# Mutating a minibinder against an integron gene cassette protein

The target was an integron gene cassette protein from Sphingobium, or possibly one domain of it.

Target sequence: MIISFIDERFELVDTDNFRELKLAATAPLPPRMLKDQLGRIDGDHVWVGEPWFLAQPCAESHEWVGLFRQMKEYASGMGWVDSSGAIRVHIETSHDESITG

Starting binder sequence: GSQRFGLFPIRIGDHTFLFDPKPPSSARRALRRARRLGLSRAEIRELARAIYRLAEDNPEIRREALAVIQ

Predicted structure:
């Protein structure tokens, strides 16, 4: 699943893919926008609380919530859940002004 | 690059299980969840067979799955 920045809000897309969890951006996002809407910034990662995920439209499905909690349990075993229960999300910026060669 | 999870979806009837083949307790956790969800004996055996196939590098998981298949 992917956290995307759409119309000045973060939205969860690709929500049935539990093998991937990232924030995808086409340009660097302002740090305040990440912090205010999602959570604590930690290098190339943001720590996103479970309440943000459960506020998404897909969380109206009990099946989806059950699968999400299984994914969070996996993430916890990897050390990707902090003491507050926030999940570590990798920030992927796909923008490049030059071809790296 | 994107962060990928070592989770394998297993579909049994109308249910989906996200299976991690690494922890030794994974088979027991998945089978317990299936019983709580009320899956039939045949469906639980189907889940155990899928677990067995996915855990080729984990003999403890395979042993737990075989106990249910048999």
């Amino acid at each position: 699943m992917i956290i995307s920045f759409i119309d000045e809000r973060f939205e969860l897309v690709d929500t049935d893919n539990f093998r991937e969890l990232k924030l995808a951006a086409t340009a660097p996002l302002p740090p305040r926008m990440l912090k205010d809407q999602l959570g604590r910034i930690d290098g190339d990662h943001v720590w996103v609380g479970e309440p943000w995920f459960l506020a998404q439209p897909c969380a109206e499905s009990h099946e989806w919530v059950g699968l999400f909690r299984q994914m969070k349990e996996y993430a916890s075993g990897m050390g990707w859940v902090d003491s507050s229960g926030a999940i570590r999300v990798h920030i992927e910026t796909s923008h490049d002004e030059s071809i790296t060669g | 690059g994107s962060q990928r999870f070592g989770l394998f979806p297993i579909r049994i009837g109308d249910h989906t299980f996200l299976f991690d083949p690494k922890p030794p307790s994974s088979a027991r956790r998945a089978l317990r969840r299936a019983r709580r969800l009320g899956l039939s004996r045949a469906e639980i055996r189907e889940l155990a067979r899928a677990i067995y196939r996915l855990a080729e590098d984990n003999p403890e998981i395979r042993r737990e799955a075989l106990a249910v298949i048999q």

All structures and binding effects described here were computed, and none was measured.

Candidate 1. Ser2 to Glu and Leu7 to Ala, compared with the starting design, were predicted to reduce affinity greatly. No reliable bound structure emerged. Binder Ser2 had only grazed the target, whereas Leu7, in a loop, had packed against target Met71 and Tyr74. Alanine probably left that hydrophobic surface uncovered, although the glutamate may have contributed.

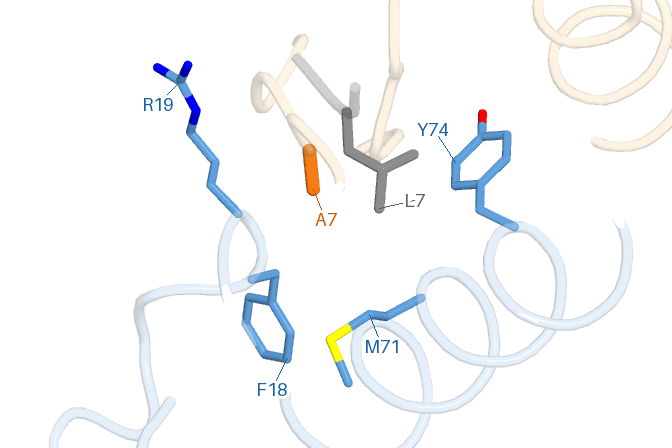
Leu7 to Ala near target Phe18, Arg19, Met71 and Tyr74, with the old side chain gray, the new one orange and target residues blue. The close-ups each come from a single predicted structure, whose polar contacts are dashed; a bond that most other predictions lack is treated as absent in the text.

Candidate 2. Phe5 to Pro and Pro23 to Asn gave a large predicted improvement, and this became the best design so far. Binder Phe5 had lain against target Arg19, Leu21, Met71, Tyr74 and Trp80. The smaller proline touched Glu20, Leu21 and Tyr74, and the loop's hydrogen bonds shifted: binder Gly6 now paired backbones with target Arg19, and Leu7 with Phe18. Asn23 also reached target Tyr74, where Pro23 had made no lasting contact. Either mutation could have driven the gain.

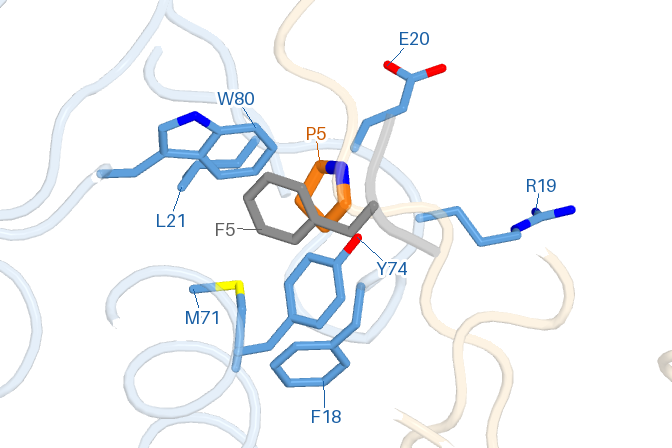
Phe5 to Pro among target Arg19, Glu20, Leu21, Met71, Tyr74 and Trp80.

Candidate 3. Gln3 to Val, Arg4 to His and Ser26 to Ala, placed in the best design so far, seemed strongly unfavorable to predicted binding. The complex could not be modelled with confidence. Binder Gln3 had hydrogen-bonded to target His45 and Arg88 and rested on Trp80, while the other two residues hardly met the target. Valine has no polar side-chain group, making position 3 the likeliest cause.

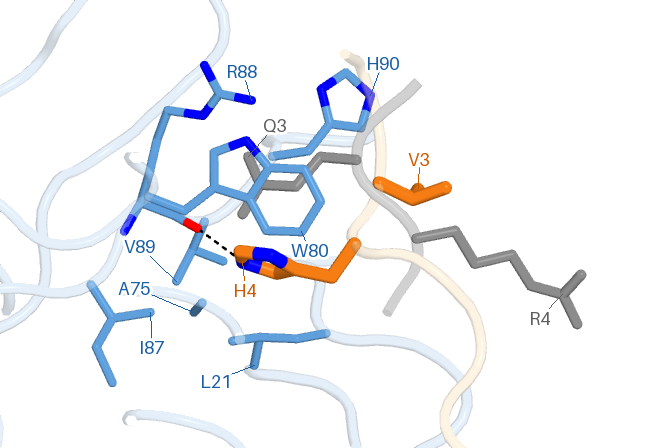
Gln3 to Val and Arg4 to His near target Trp80, Arg88 and His90.

Candidate 4. The Arg11 to Leu, Phe17 to Tyr and Leu18 to Phe mutations seemed to hurt predicted binding badly, leaving its geometry uncertain. Binder Arg11 had formed a salt bridge with target Glu63, which leucine cannot do. Phe17 was peripheral, but Leu18, on the second strand, had nestled against target Phe18, Leu67 and Gln70. A rigid aromatic ring may have crowded that site.

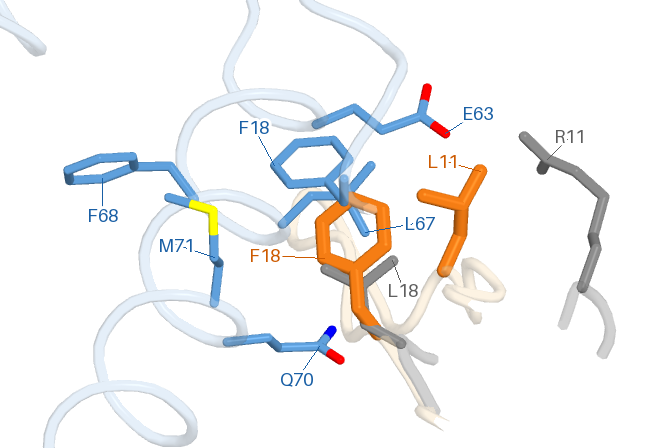
Leu18 to Phe and Arg11 to Leu, overlaid on the earlier pose, near target Phe18, Glu63, Leu67 and Gln70.

Candidate 5. Next came Thr16 to Tyr with Leu18 to Asn, and the prediction was much weaker binding. No convincing pose was found. Both original residues had packed on target Leu67 and hydrogen-bonded to Gln70 through their backbones. Tyrosine added considerable bulk, and asparagine brought a polar amide to a largely hydrophobic patch, so either could have unseated the strand.

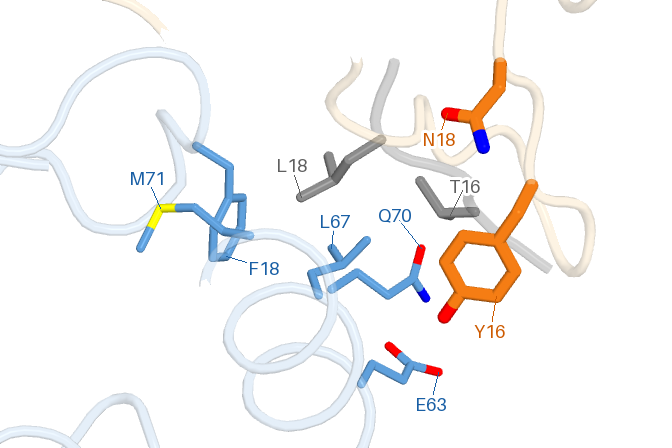
Thr16 to Tyr and Leu18 to Asn near target Phe18, Leu67, Gln70 and Met71.

Candidate 6. Leu7 to Tyr and Arg29 to His were predicted to lower affinity sharply relative to the best design so far. The binder had no well-defined placement. Its Leu7 had fitted among target Phe18, Met71 and Tyr74, where tyrosine may have been too large. Histidine, shorter than arginine and usually neutral, might also have lost the first helix's contact with target Glu73.

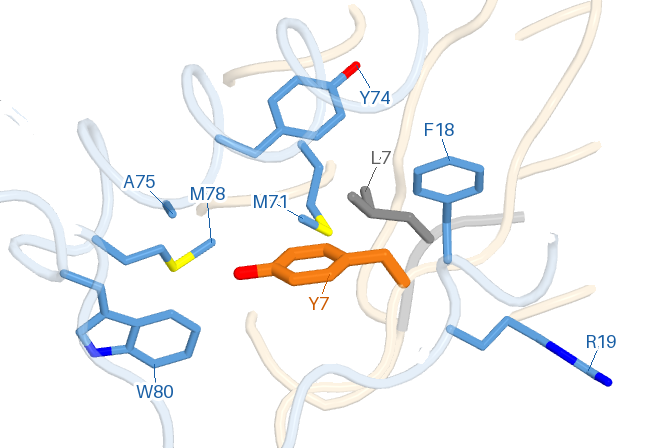
Leu7 to Tyr near target Phe18, Met71 and Tyr74.

Candidate 7. Pro5 to Phe with Gly6 to Asn made essentially no predicted difference, and neither was kept. Phenylalanine recovered its broad contact with the target, including Met71 and Trp80, but binder Leu7 lost its hold on target Phe18 and Gln3 lost a hydrogen bond to Arg88. The loop apparently had two comparable arrangements, so proline was not essential in this setting.

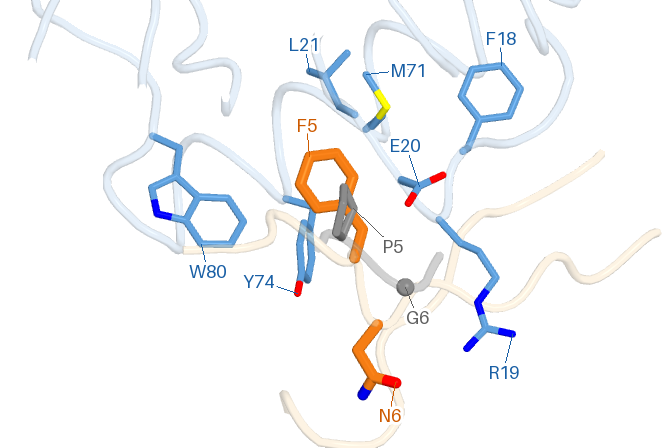
Pro5 to Phe and Gly6 to Asn near target Phe18, Arg19, Met71, Tyr74 and Trp80.

Candidate 8. Arg4 to Ser, Gly6 to Asn and Leu37 to Ala seemed favorable to predicted binding, and all three were carried forward. Binder position 4 stayed marginal, position 37 stayed off the interface, and Asn6 kept glycine's backbone pairing with target Arg19. Pro5 gained packing on that arginine. Removing a positive charge nearby or restricting the loop's flexibility may have helped, but the contacts explained little.

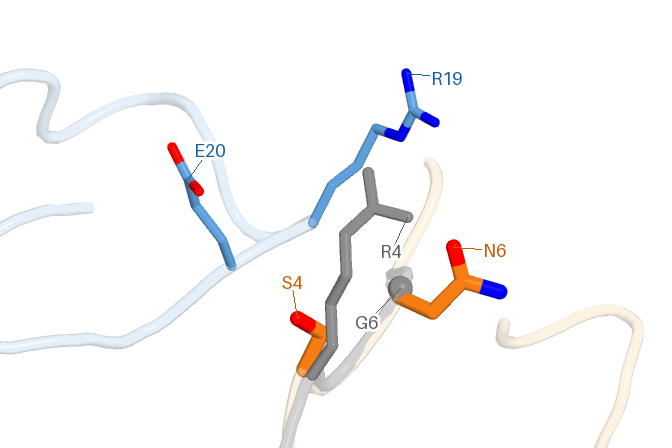
Arg4 to Ser and Gly6 to Asn beside target Arg19 and Glu20.

Candidate 9. The Gln3 to Leu, Pro5 to Ile and Arg33 to Glu mutations seemed to do severe harm to predicted binding. No trustworthy complex remained. Leucine could not supply glutamine's hydrogen bond to target Arg88, and isoleucine may have reshaped the loop lying along target Arg19 to Leu21. Binder Arg33 had formed a salt bridge with target Glu73, which glutamate would be expected to repel.

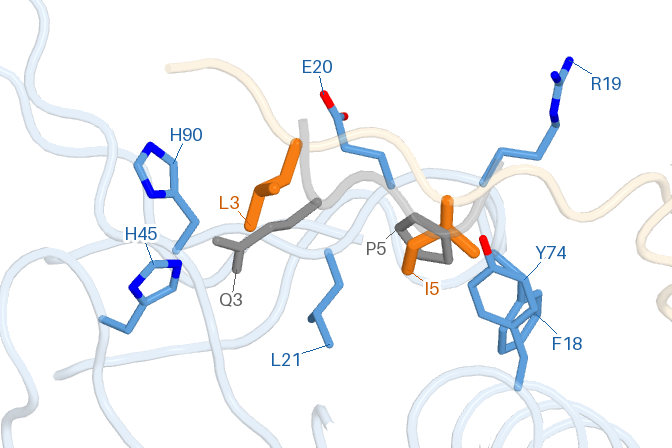
Pro5 to Ile and Gln3 to Leu near target Arg19, Leu21, His45 and Tyr74.

Candidate 10. With Pro5 to Ser and Phe17 to Leu, the prediction was a steep drop in binding and an unresolved pose. Serine offered little of proline's nonpolar surface to target Leu21 and Tyr74. Binder Phe17 had scarcely touched target Gln70, though it could have mattered to the binder's own fold.

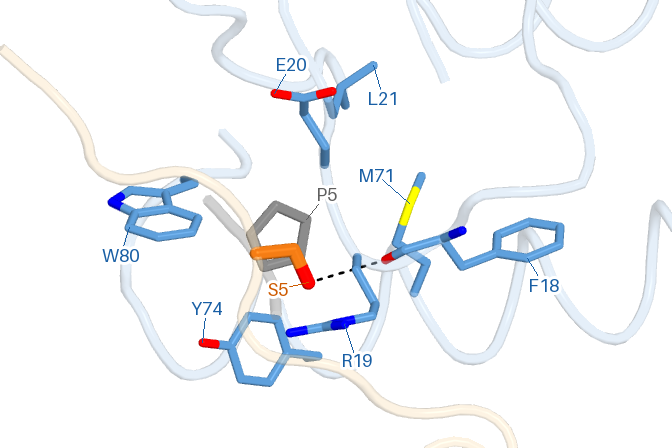
Pro5 to Ser near target Arg19, Glu20, Leu21 and Tyr74.

Candidate 11. Ser2 to Pro and Arg29 to Leu were predicted to enhance affinity, making this the best design so far. Proline packed against target His90, where serine had made no persistent contact. Leu29 leaned on target Glu73 as arginine had, suggesting that this contact did not need a charge. Target Tyr74 gained a hydrogen bond from binder Asn23 and lost one from the Pro5 backbone. The two mutations' contributions could not be separated.

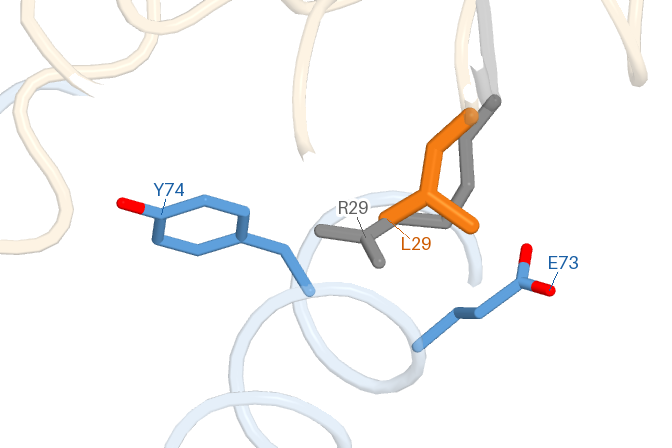
Arg29 to Leu beside target Glu73 and Tyr74.

Candidate 12. Asn6 to Leu with Leu29 to Ala was a large predicted step backward. Binder position 6 lost its backbone pairing with target Arg19, and neighboring Ser4 and Pro5 also let go of that residue, although Pro5 gained a backbone bond to Glu20. Alanine no longer reached target Glu73. Both the loop and the helix thus seemed less well seated.

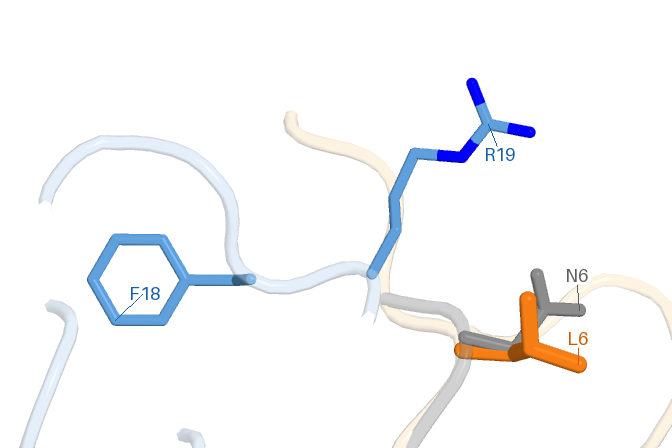
Asn6 to Leu beside target Phe18 and Arg19.

Candidate 13. Leu7 to Lys and Leu18 to Val seemed highly unfavorable to predicted binding, and no dependable pose was obtained. Both binder leucines had packed against target Phe18 and Met71. Lysine would bring a charge to this hydrophobic patch, which is costly to bury, while the shorter valine would probably fill less of it.

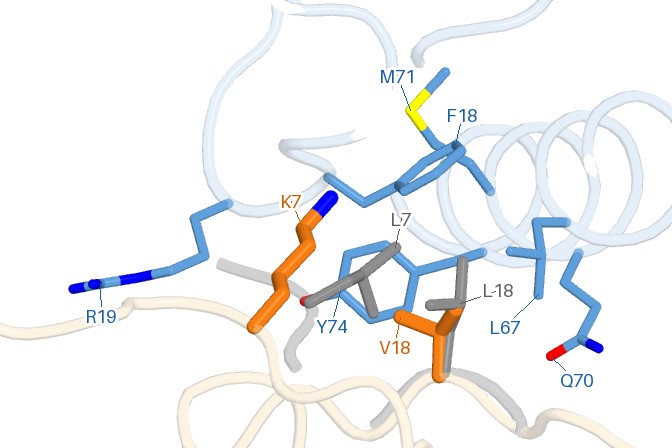
Leu7 to Lys and Leu18 to Val, overlaid on the earlier pose, near target Phe18, Leu67, Met71 and Tyr74.

Candidate 14. The Phe8 to Tyr, Asn23 to Arg and Arg33 to Asp mutations seemed to hurt greatly in the prediction. Tyr8 still packed on target Arg19, but Arg23 gave up asparagine's hydrogen bond to target Tyr74 and touched Met78 instead. Asp33 replaced the salt bridge to target Glu73 with a close pair of negative charges, a plausible penalty. Binder Asn6 also lost its backbone pairing.

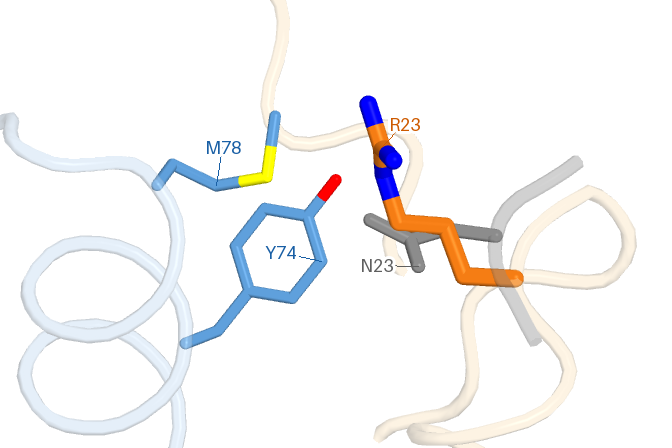
Asn23 to Arg near target Tyr74 and Met78.

Candidate 15. Gln3 to Leu was then paired with Pro5 to Phe, and predicted binding fell substantially. Leucine stayed on target Trp80 but lost all of glutamine's hydrogen bonds to His45 and Arg88. Phenylalanine reached beyond proline to target Met71, Ala75 and Trp80. Because Phe5 had been tolerated in candidate 7, the missing polar contacts were the stronger suspect.

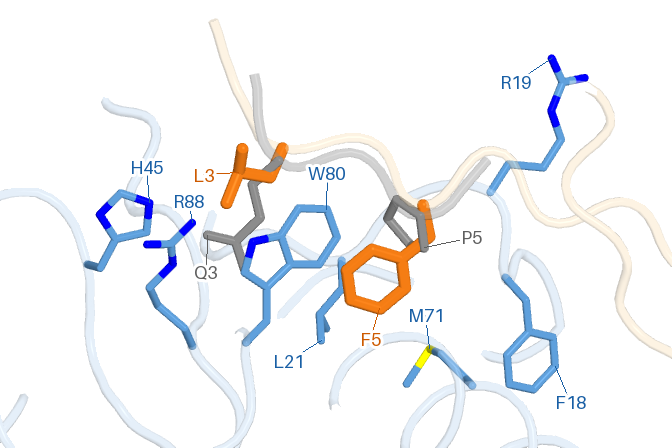
Pro5 to Phe and Gln3 to Leu near target Leu21, His45, Met71, Trp80 and Arg88.

Candidate 16. Leu7 to Phe and Arg11 to Lys were predicted to weaken affinity drastically, with no credible bound arrangement. Binder Arg11 only brushed target Glu63 by this stage, and lysine preserved its charge. That pointed toward position 7, where the space among target Phe18, Met71 and Tyr74 appeared to demand leucine's shape as well as its hydrophobicity.

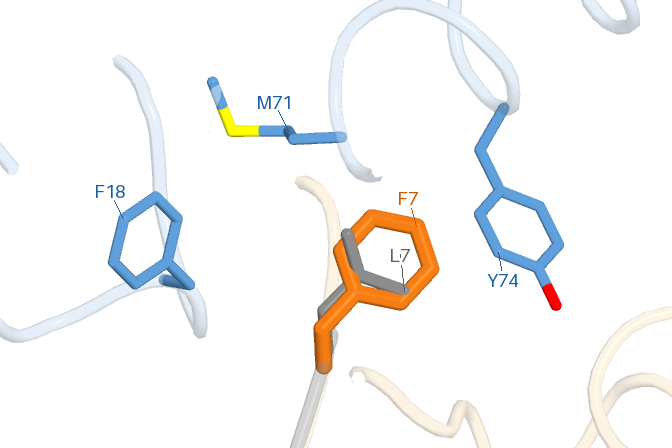
Leu7 to Phe among target Phe18, Met71 and Tyr74.

Candidate 17. Pro5 to Trp with Asn23 to Val marked a major predicted regression. Tryptophan spread over target Met71, Ala75 and Trp80 but abandoned proline's contacts with Arg19 and Glu20, and binder Ser4 lost its hydrogen bond to the Arg19 backbone. Valine packed on target Tyr74 and Met78 without asparagine's hydrogen bond. The added hydrophobic contact apparently did not repay these losses.

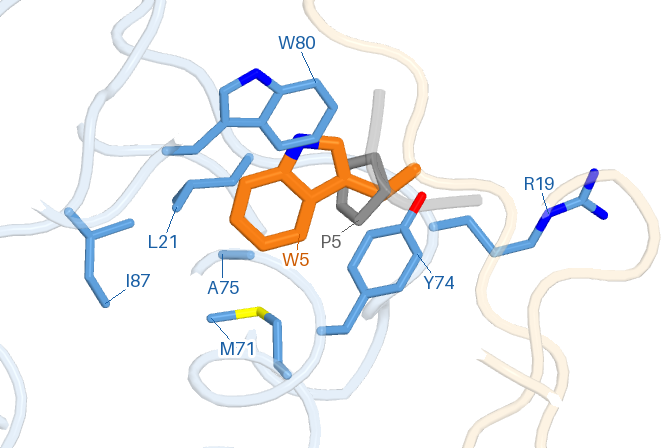
Pro5 to Trp near target Leu21, Met71, Tyr74, Ala75 and Trp80.

Candidate 18. Thr16 to Val and Arg33 to Lys seemed unfavorable to predicted binding. Valine, similar in shape to threonine, kept both the packing on target Leu67 and the backbone bond to Gln70. Lysine kept the salt bridge to target Glu73 but lost arginine's packing on Gln70. That loss may have mattered, though the missing threonine hydroxyl could not be ruled out.

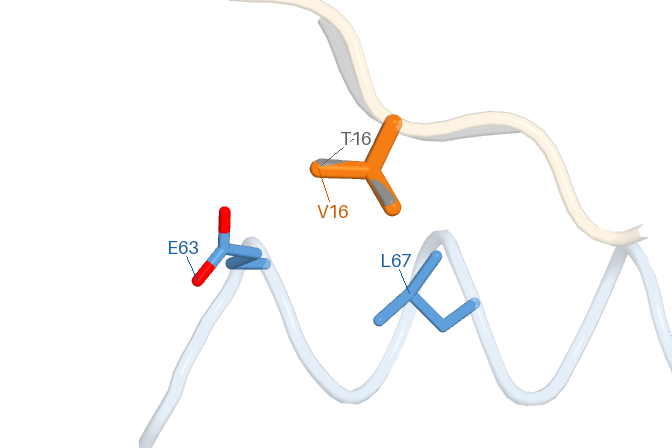
Thr16 to Val near target Glu63 and Leu67.

Candidate 19. The Pro5 to Phe and Phe8 to Glu mutations seemed to hurt predicted binding considerably. Phe5 again reached target Met71 and Trp80, and Glu8 exchanged packing on target Arg19 for a salt bridge. However, binder Ser4, Leu7 and Asn23 lost their hydrogen bonds to target Arg19, Phe18 and Tyr74, respectively. The new charge pair apparently could not offset the disturbed network.

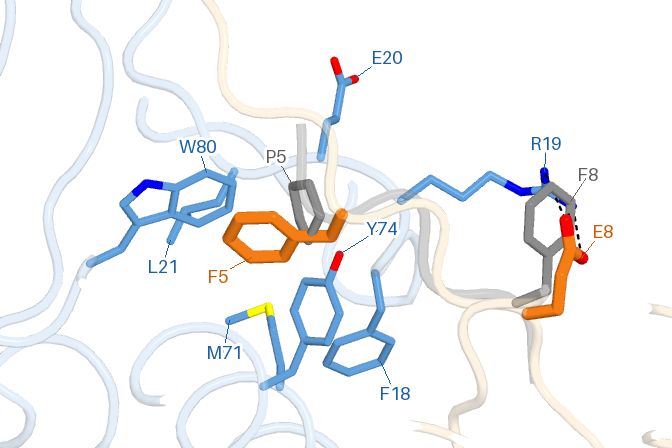
Pro5 to Phe and Phe8 to Glu near target Phe18, Arg19, Met71, Tyr74 and Trp80.

Candidate 11 was the best design overall, with a confidently modelled interface and far better predicted binding than the start. It carried Ser2 to Pro, Arg4 to Ser, Phe5 to Pro, Gly6 to Asn, Pro23 to Asn, Arg29 to Leu and Leu37 to Ala.

Final binder sequence: GPQSPNLFPIRIGDHTFLFDPKNPSSARLALRRARRAGLSRAEIRELARAIYRLAEDNPEIRREALAVIQ

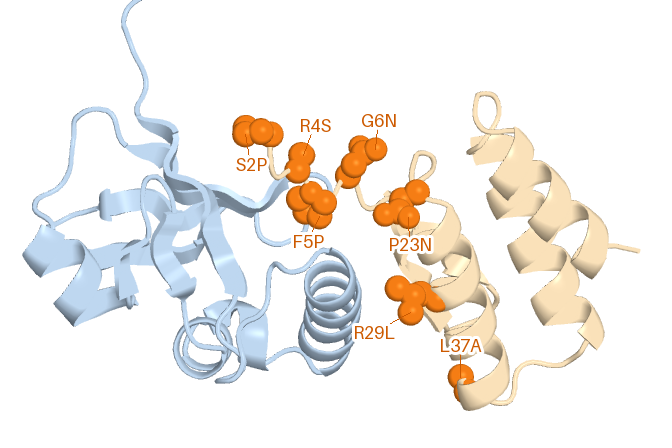
The final complex, with the target pale blue, the binder pale orange and side chains that differ from the start shown as orange spheres.

Because mutations always came in groups, each position's preference is an inference. The predictions favored leucines at binder positions 7 and 18, covering the hydrophobic surface of target Phe18, Leu67, Met71 and Tyr74, with Thr16 alongside. They favored a loop whose backbone pairs with target Phe18 and Arg19, with proline at 5, asparagine or glycine at 6 and Phe8 resting on Arg19. Phenylalanine at 5 was tolerated in only some settings.

Around that core, the predictions favored Pro2 against target His90, Gln3 hydrogen-bonding to His45 and Arg88, and Asn23 hydrogen-bonding to Tyr74. In the binder's first helix, they favored a side chain at 29 long enough to reach target Glu73, and arginine at 33 to pair with it and pack on Gln70. They argued against replacing either core leucine with smaller, aromatic or polar residues, making position 3 or 23 nonpolar, placing an acid at 33, or adding bulk at the expense of the loop's hydrogen bonds.